Client: The target is a protein called Sat, with this sequence: MQTLKGKRIFLRALEPEDLDWLFEIENSQELWEVSETQTPFSKYVLYQYLENAHKDIYEAKQLRLVISTYSKENVGCVDLFDFNAKNKRAGVGILILKPFQNQGIGSEVLQLLQEYTRHYLQLHQIYAHINESNIASTRLFEKAGFTACGILKDWISIGNQFKDVIIYQKIL

The starting design is a 77-residue minibinder: GLRRRVRFLREQLTEAERKADQWERAARDPEYAKTLPRPEGVSPAQMALEHRFMAHVHSRALERAEADLAASGDDDD

Modelled complex:
């Protein structure tokens, strides 16, 4: 099976040439509603991140992949985080850049992730933390079979407001 | 540049293959498996499967990068 390849996009590992692009998306307040980062990262910090990109998920407990079109446009990122091999679970996150939103790409990415996490990581479940105001992500995850299972009240601070985070879960 | 990209991907592929080979051996040799740390609840066969999968992912990325380098002819790396 050609793994991590969808119809319009594929997922790939980070490469050194991603450094400038990563710098922009990690420091963009508009693109990262739940981001903890409000200050620019230096290229040196991001380069250190790429030097550790060869660590496997069992060591790093996380994995970041790039969503790319077959014409090599960077569409966004996908993250696996809080990977717990013993309890067979991981968190997932998807960021799709604005020009590529609402084209079914998120659904393709989630399908690839579910196949990868179920078959190659042998996870029992995956979950996501979704800002209550992020209707696009809520819709995307619900259509992929995730179910809301909890709410973290006032979990994130945005401007002068606090927002809830909804926990979505899918048993694989 | 393209040469740096290819070098990086070769390094990722080499390491993924090394780990895959290591865990494939551990899946056939229980005494060797005991010498390797692994997460609780993860068999040597599962470790091998994941690392072989990631080796394939890196191999595909390297093939694409090598094709780009060959087409360029004058990368400055």
């Amino acid at each position: 099976m050609q793994t991590l390849k969808g119809k319009r996009i594929f997922l790939r590992a980070l490469e050194p040439e991603d450094l400038d692009w990563l710098f922009e998306i990690e420091n963009s307040q508009e693109l990262w509603e739940v981001s903890e980062t409000q200050t620019p990262f230096s290229k040196y910090v991001l380069y250190q991140y790429l030097e550790n990109a060869h660590k496997d998920i069992y060591e790093a407990k996380q994995l970041r992949l790039v969503i790319s079109t077959y014409s090599k446009e960077n569409v966004g990122c996908v993250d696996l985080f809080d990977f717990n091999a013993k309890n067979k679970r991981a968190g997932v996150g998807i960021l799709i850049l604005k020009p590529f939103q609402n084209q079914g790409i998120g659904s393709e990415v989630l399908q690839l992730l579910q196949e990868y996490t179920r078959h190659y990581l042998q996870l029992h479940q995956i979950y996501a933390h979704i800002n209550e105001s992020n209707i696009a992500s809520t819709r995307l995850f619900e259509k992929a079979g995730f179910t809301a299972c909890g709410i973290l009240k006032d979990w994130i601070s945005i401007g002068n407001q606090f927002k809830d985070v909804i926990i979505y879960q899918k048993i694989l | 540049g393209l040469r740096r990209r290819v070098r990086f991907l070769r390094e990722q592929l080499t390491e993924a293959e090394r780990k895959a080979d290591q865990w494939e051996r551990a899946a056939r040799d229980p005494e060797y498996a005991k010498t390797l740390p692994r997460p609780e609840g993860v068999s040597p066969a599962q470790m091998a499967l994941e690392h072989r999968f990631m080796a394939h992912v890196h191999s595909r990325a390297l093939e694409r990068a090598e094709a780009d380098l060959a087409a360029s002819g004058d990368d400055d790396d």

What site does it cover?

Consultant: The binder's helix 1 lies against acidic patches around target Glu15 and Asp56. A binder loop reaches target Tyr58 and Lys86, and helix 3 runs past target Tyr116 and Tyr120 toward the target's N-terminus. All structures and outcomes here are computed predictions, plausible but unconfirmed by measurement. Each mutant is compared with the template, meaning the best design so far.

Client: Does R4H+F8V give better predicted affinity than the starting design has?

Consultant: No, far poorer predicted affinity. In the template, binder Arg4 forms a salt bridge with target Glu17, while Phe8, a turn along helix 1, rests against target Glu15, Pro16 and Ala53. The mutant cannot be placed reliably on the target. Histidine is shorter than arginine and mostly neutral, and valine covers less surface than a ring, so either mutation could be responsible.

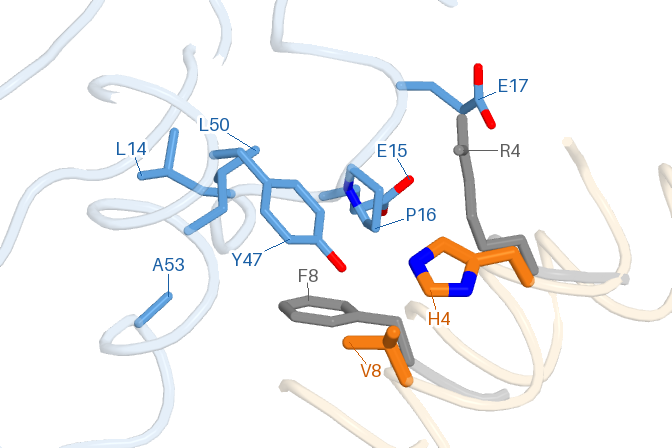
R4H+F8V overlaid on the template's pose near target Glu15, Pro16, Glu17 and Ala53, with old side chains gray, new ones orange and target residues blue. The close-ups each come from a single predicted structure, whose polar contacts are dashed; some don't hold up in repeat predictions, and the text doesn't count them.

Client: Is K19N expected to let the binder engage the target more strongly?

Consultant: No, much less strongly, by the prediction. Binder Lys19, on helix 1, pairs with target Asp56 and Glu59, and with asparagine there is no dependable docked position. A short, neutral amide probably cannot replace a long, positive side chain beside these acids.

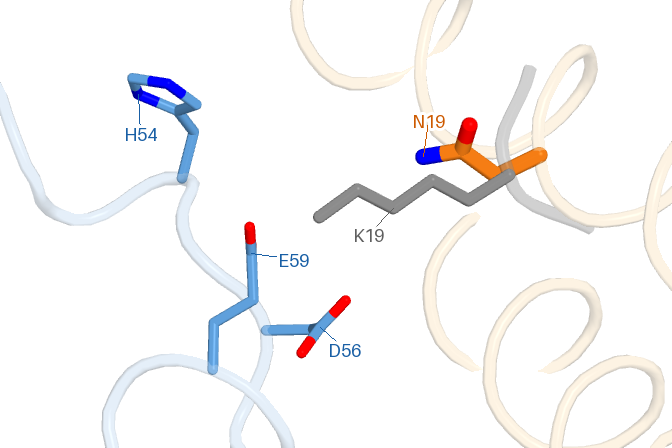
K19N superimposed on the template's pose, beside target His54, Asp56 and Glu59.

Client: Give me a call on R5E: keep, cut, or indifferent?

Consultant: Cut; predicted binding worsens sharply. Binder Arg5, early in helix 1, lies against target Glu15 and Glu17 and forms a salt bridge with the former. The mutant has no convincing placement, plausibly because reversing the charge turns attraction into repulsion.

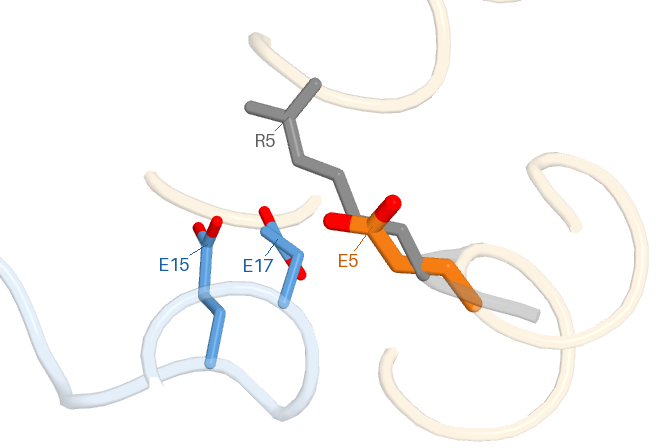
R5E with target Glu15 and Glu17.

Client: Does F53Y+V57I improve on the template's computed affinity?

Consultant: No, computed affinity is far poorer. On helix 3, binder Phe53 nestles among target Thr3, Leu4, Tyr116 and Tyr120, and binder Val57 also touches that leucine. The mutant's position is uncertain. Tyrosine adds a hydroxyl and isoleucine an extra carbon, so either might crowd this patch.

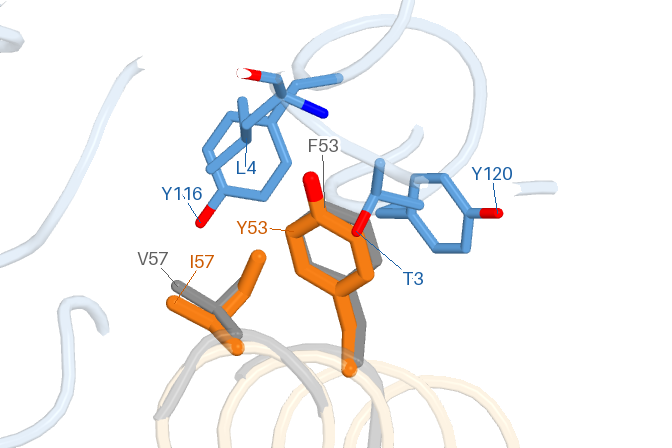
F53Y+V57I laid onto the template's pose, with target Thr3, Leu4, Tyr116 and Tyr120.

Client: Will E50N make the modelled binder engage more strongly?

Consultant: Yes, more strongly in the prediction, and this mutant becomes the template. Binder Glu50, on helix 3, contacts target Tyr58, Tyr116 and Leu121, with a hydrogen bond to Tyr116. Asn50 keeps that bond and the packing against target Tyr58 and Leu121. A neutral amide probably costs less to bury among these side chains than a charge does. Elsewhere, binder His56 gains contact with target Thr3, while binder Phe8 loses target Glu15 and binder Val57 loses target Leu4.

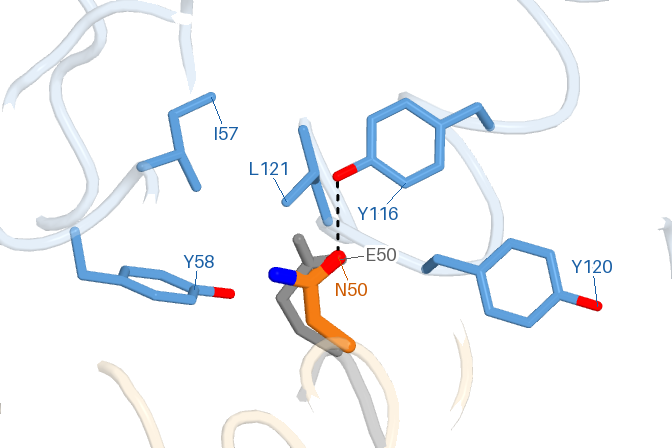
E50N among target Tyr58, Tyr116, Tyr120 and Leu121.

Client: What is the call on F53E: keep, cut, or indifferent?

Consultant: Cut; modelled binding is much worse. Binder Phe53 now sits against target Met1, Gln2, Leu4, Tyr116 and Tyr120, and the glutamate version has no reliable fit. The likely cause is trading a broad nonpolar ring for a charge that prefers water.

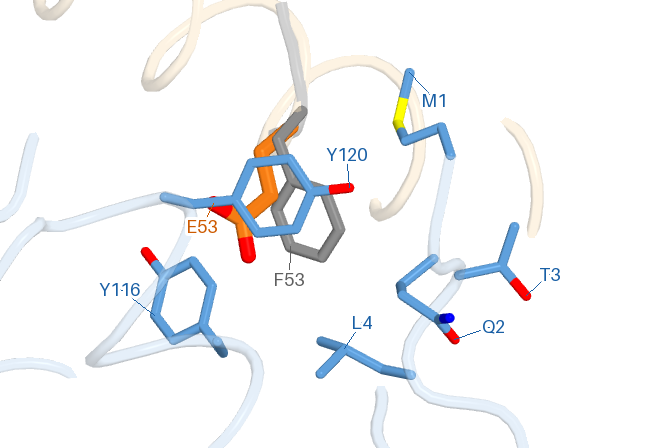
F53E overlaid on the template's pose near target Met1, Leu4, Tyr116 and Tyr120.

Client: Does R52E+F53Y give better predicted affinity than the template has?

Consultant: No, far poorer predicted affinity. Binder Arg52 only grazes target Met1, whereas its neighbour Phe53 is closely surrounded by the target. No trustworthy complex emerges. Tyr53 is common to this mutant and F53Y+V57I, which casts suspicion on its hydroxyl, although neither mutant isolates it.

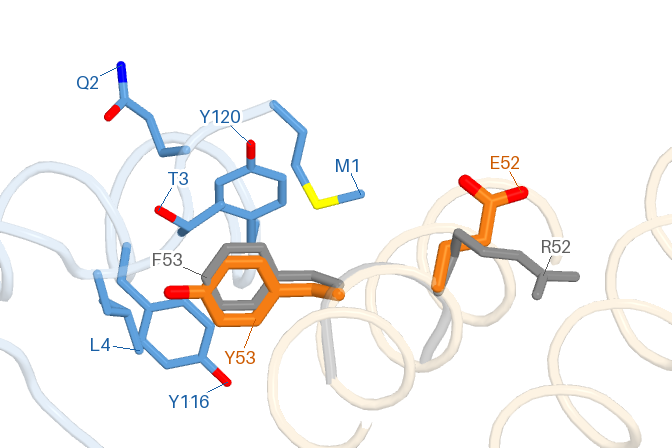
R52E+F53Y laid onto the template's pose, with target Met1, Leu4, Tyr116 and Tyr120.

Client: Is the binder predicted to engage more strongly with K19L?

Consultant: No, it is predicted to engage less strongly. Binder Lys19 has salt bridges to target Asp56 and Glu59 and a hydrogen bond to the backbone of target His54. Leucine makes no lasting contact, which again suggests that charge matters here. Binder Gln12 also loses its hydrogen bond to the backbone of target Ala53, though binder Gln46 gains one to target Tyr58.

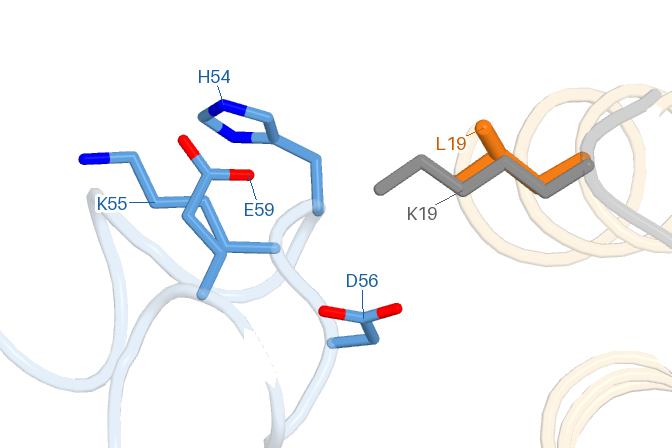
K19L beside target His54, Asp56 and Glu59.

Client: Keep, cut, or indifferent on Q12R+Q46L?

Consultant: Keep; predicted binding improves, and both mutations join the template. On helix 1, Gln12 hydrogen-bonds to the backbone of target Ala53, while the longer Arg12 reaches that of target Leu14. On helix 3, Leu46 gives up glutamine's hydrogen bond to the backbone of target Leu121 and packs against that residue instead, still touching target Gln122. Binder Met54 and Val57 pick up target Tyr116 and Leu4 respectively, and binder His56 leaves target Thr3. Either arginine's reach or leucine's nonpolar surface could account for the gain.

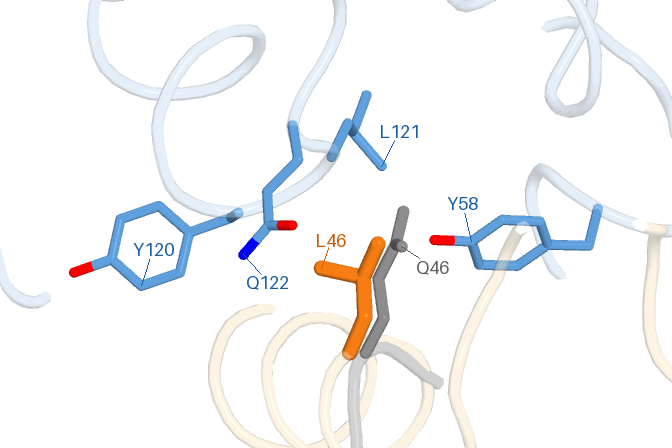
Q46L with target Tyr58, Tyr120, Leu121 and Gln122.

Client: Does L9F raise the expected affinity?

Consultant: No, expected affinity falls a long way. Binder Leu9, on helix 1, leans on target Glu15, and with phenylalanine the binder's placement becomes unclear. The rigid ring may be too large for the space there.

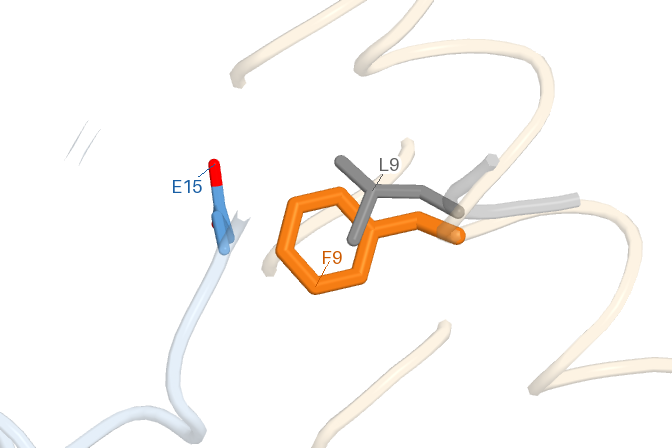
L9F superimposed on the template's pose next to target Glu15.

Client: Will M47S strengthen the predicted engagement?

Consultant: No, predicted engagement is much weaker. Binder Met47, on helix 3, lies against target Tyr58, which serine scarcely reaches. Binder Pro39 also loses target Ala85, and binder Lys19 its hydrogen bond to the backbone of target His54. Methionine's long nonpolar chain probably covers the tyrosine and steadies the surrounding interface.

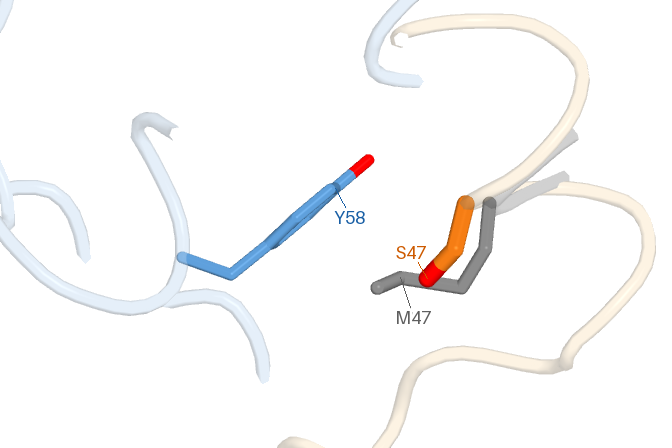
M47S beside target Tyr58.

Client: Give me a call on L9V+R60E: keep, cut, or indifferent?

Consultant: Keep; computed binding improves, so the template takes both. Binder Val9 still touches target Glu15, as leucine does, and binder Phe8 gains contact with target Leu50. On helix 3, Glu60 retains arginine's contact with target Thr3 and adds packing and a salt bridge with target Lys5. Placing an opposite charge by that lysine is a plausible benefit, but the smaller valine may also help helix 1 settle, and their effects cannot be separated.

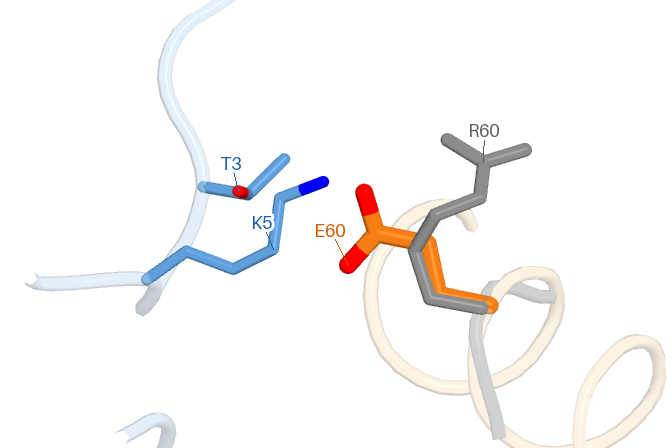
R60E with target Thr3 and Lys5.

Client: Does R5W+F53K give better modelled affinity than the template has?

Consultant: No, far poorer modelled affinity. Tryptophan cannot reproduce binder Arg5's salt bridge to target Glu15, and lysine brings a charge to where binder Phe53 meets target Leu4, Tyr116 and Tyr120. The mutant has no credible docked arrangement, and either change might be enough to cause that.

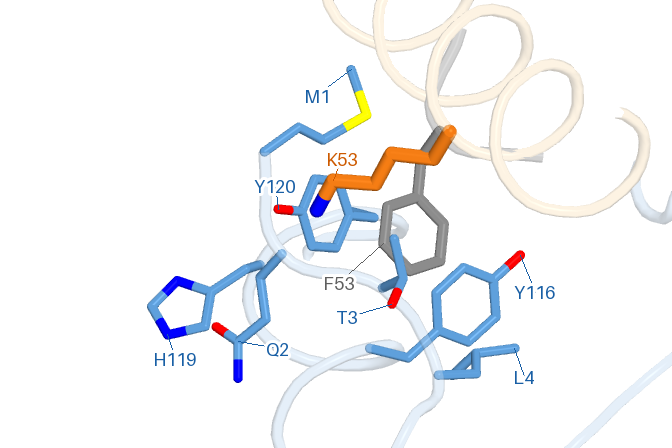
F53K overlaid on the template's pose near target Leu4, Tyr116, His119 and Tyr120.

Client: Is F53S+H56Q expected to make the binder engage more strongly?

Consultant: No, less strongly in the prediction. Binder Ser53 hydrogen-bonds to target Tyr116 and touches target Tyr120, but lacks the ring's contacts with target Met1 through Leu4. Binder Gln56 drops histidine's contact with target Met1. Binder Phe8, Met54 and Val57 also lose target Leu50, Tyr116 and Leu4 respectively. The complex still holds a defined shape, so a small side chain at 53 may be less disruptive than a charged or larger one.

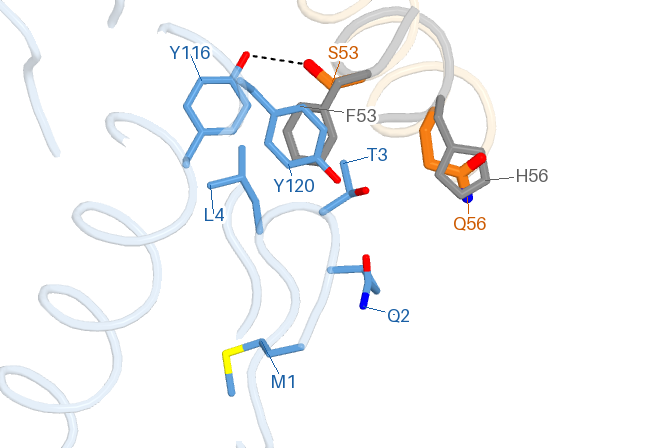
F53S+H56Q with target Met1 through Leu4, Tyr116 and Tyr120.

Client: And K19N+E40S: keep, cut, or indifferent?

Consultant: Cut; predicted binding worsens. Binder Asn19 forfeits the salt bridges to target Asp56 and Glu59. In the binder's loop, Glu40 pairs with target Lys86, whereas serine merely brushes it and target Ala85. Binder Arg12 trades its bond to the backbone of target Leu14 for contact with target His54, and binder Phe8 leaves target Ala53. Lost charge pairing probably explains the decline. The contacts do not show why it is milder than for K19N alone in the starting design.

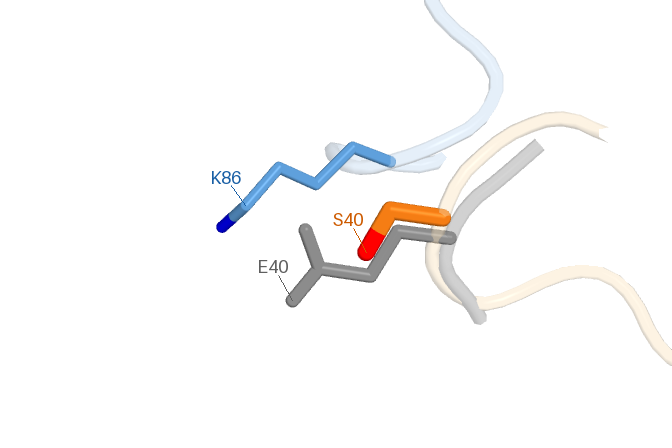
E40S beside target Lys86.

Client: Does E15P+M54V give better computed affinity?

Consultant: No, much poorer computed affinity. The binder's own Glu15 touches target His54, and its Met54 touches target Tyr116; neither replacement maintains a contact. Proline tends to disrupt helices, which would fit the shifts along helix 1: binder Phe8, Val9 and Arg12 lose target Ala53, Glu15 and Leu14 respectively, although binder Arg5 and Arg12 find new contacts. Valine's shorter reach on helix 3 may contribute too.

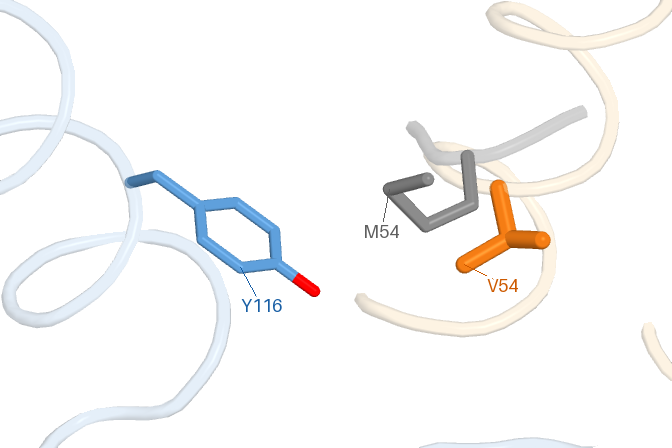
M54V next to target Tyr116.

Client: Which design ranks best overall?

Consultant: The one carrying L9V+Q12R+Q46L+E50N+R60E. Its predicted binding is far better than the starting design's, and its interface is modelled with confidence. Its sequence is: GLRRRVRFVRERLTEAERKADQWERAARDPEYAKTLPRPEGVSPALMALNHRFMAHVHSEALERAEADLAASGDDDD

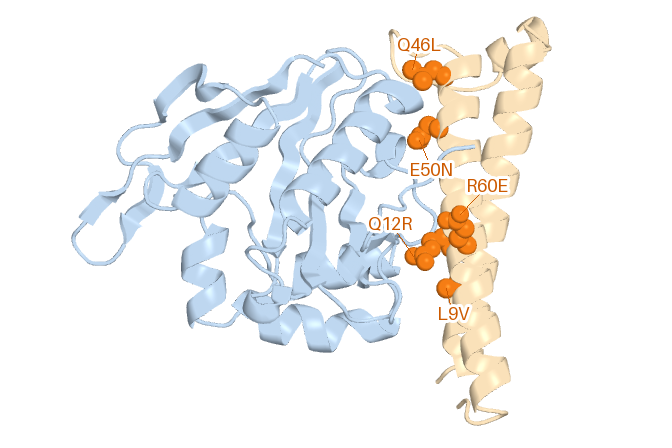
The whole final complex, with the target pale blue, the binder pale orange and side chains that differ from the start as orange spheres.

Client: So what does this target want from a binder?

Consultant: The predictions favor positive side chains on helix 1, most clearly Arg5 by target Glu15 and Glu17, and Lys19 by target Asp56 and Glu59. They favor nonpolar cover from binder Met47 on target Tyr58 and from binder Phe53 among target Leu4, Tyr116 and Tyr120, with neutral Asn50 on the binder hydrogen-bonding to target Tyr116.

Support is less direct for residues changed only in pairs: binder Arg4, Phe8, Val9, Arg12 and Leu46, and the glutamates at 40 and 60 that face target Lys86 and Lys5. On the binder, the predictions argue against an acid at 5, a bulky ring at 9, a neutral residue at 19, a small polar one at 47, replacing Phe53 and, probably, proline within helix 1.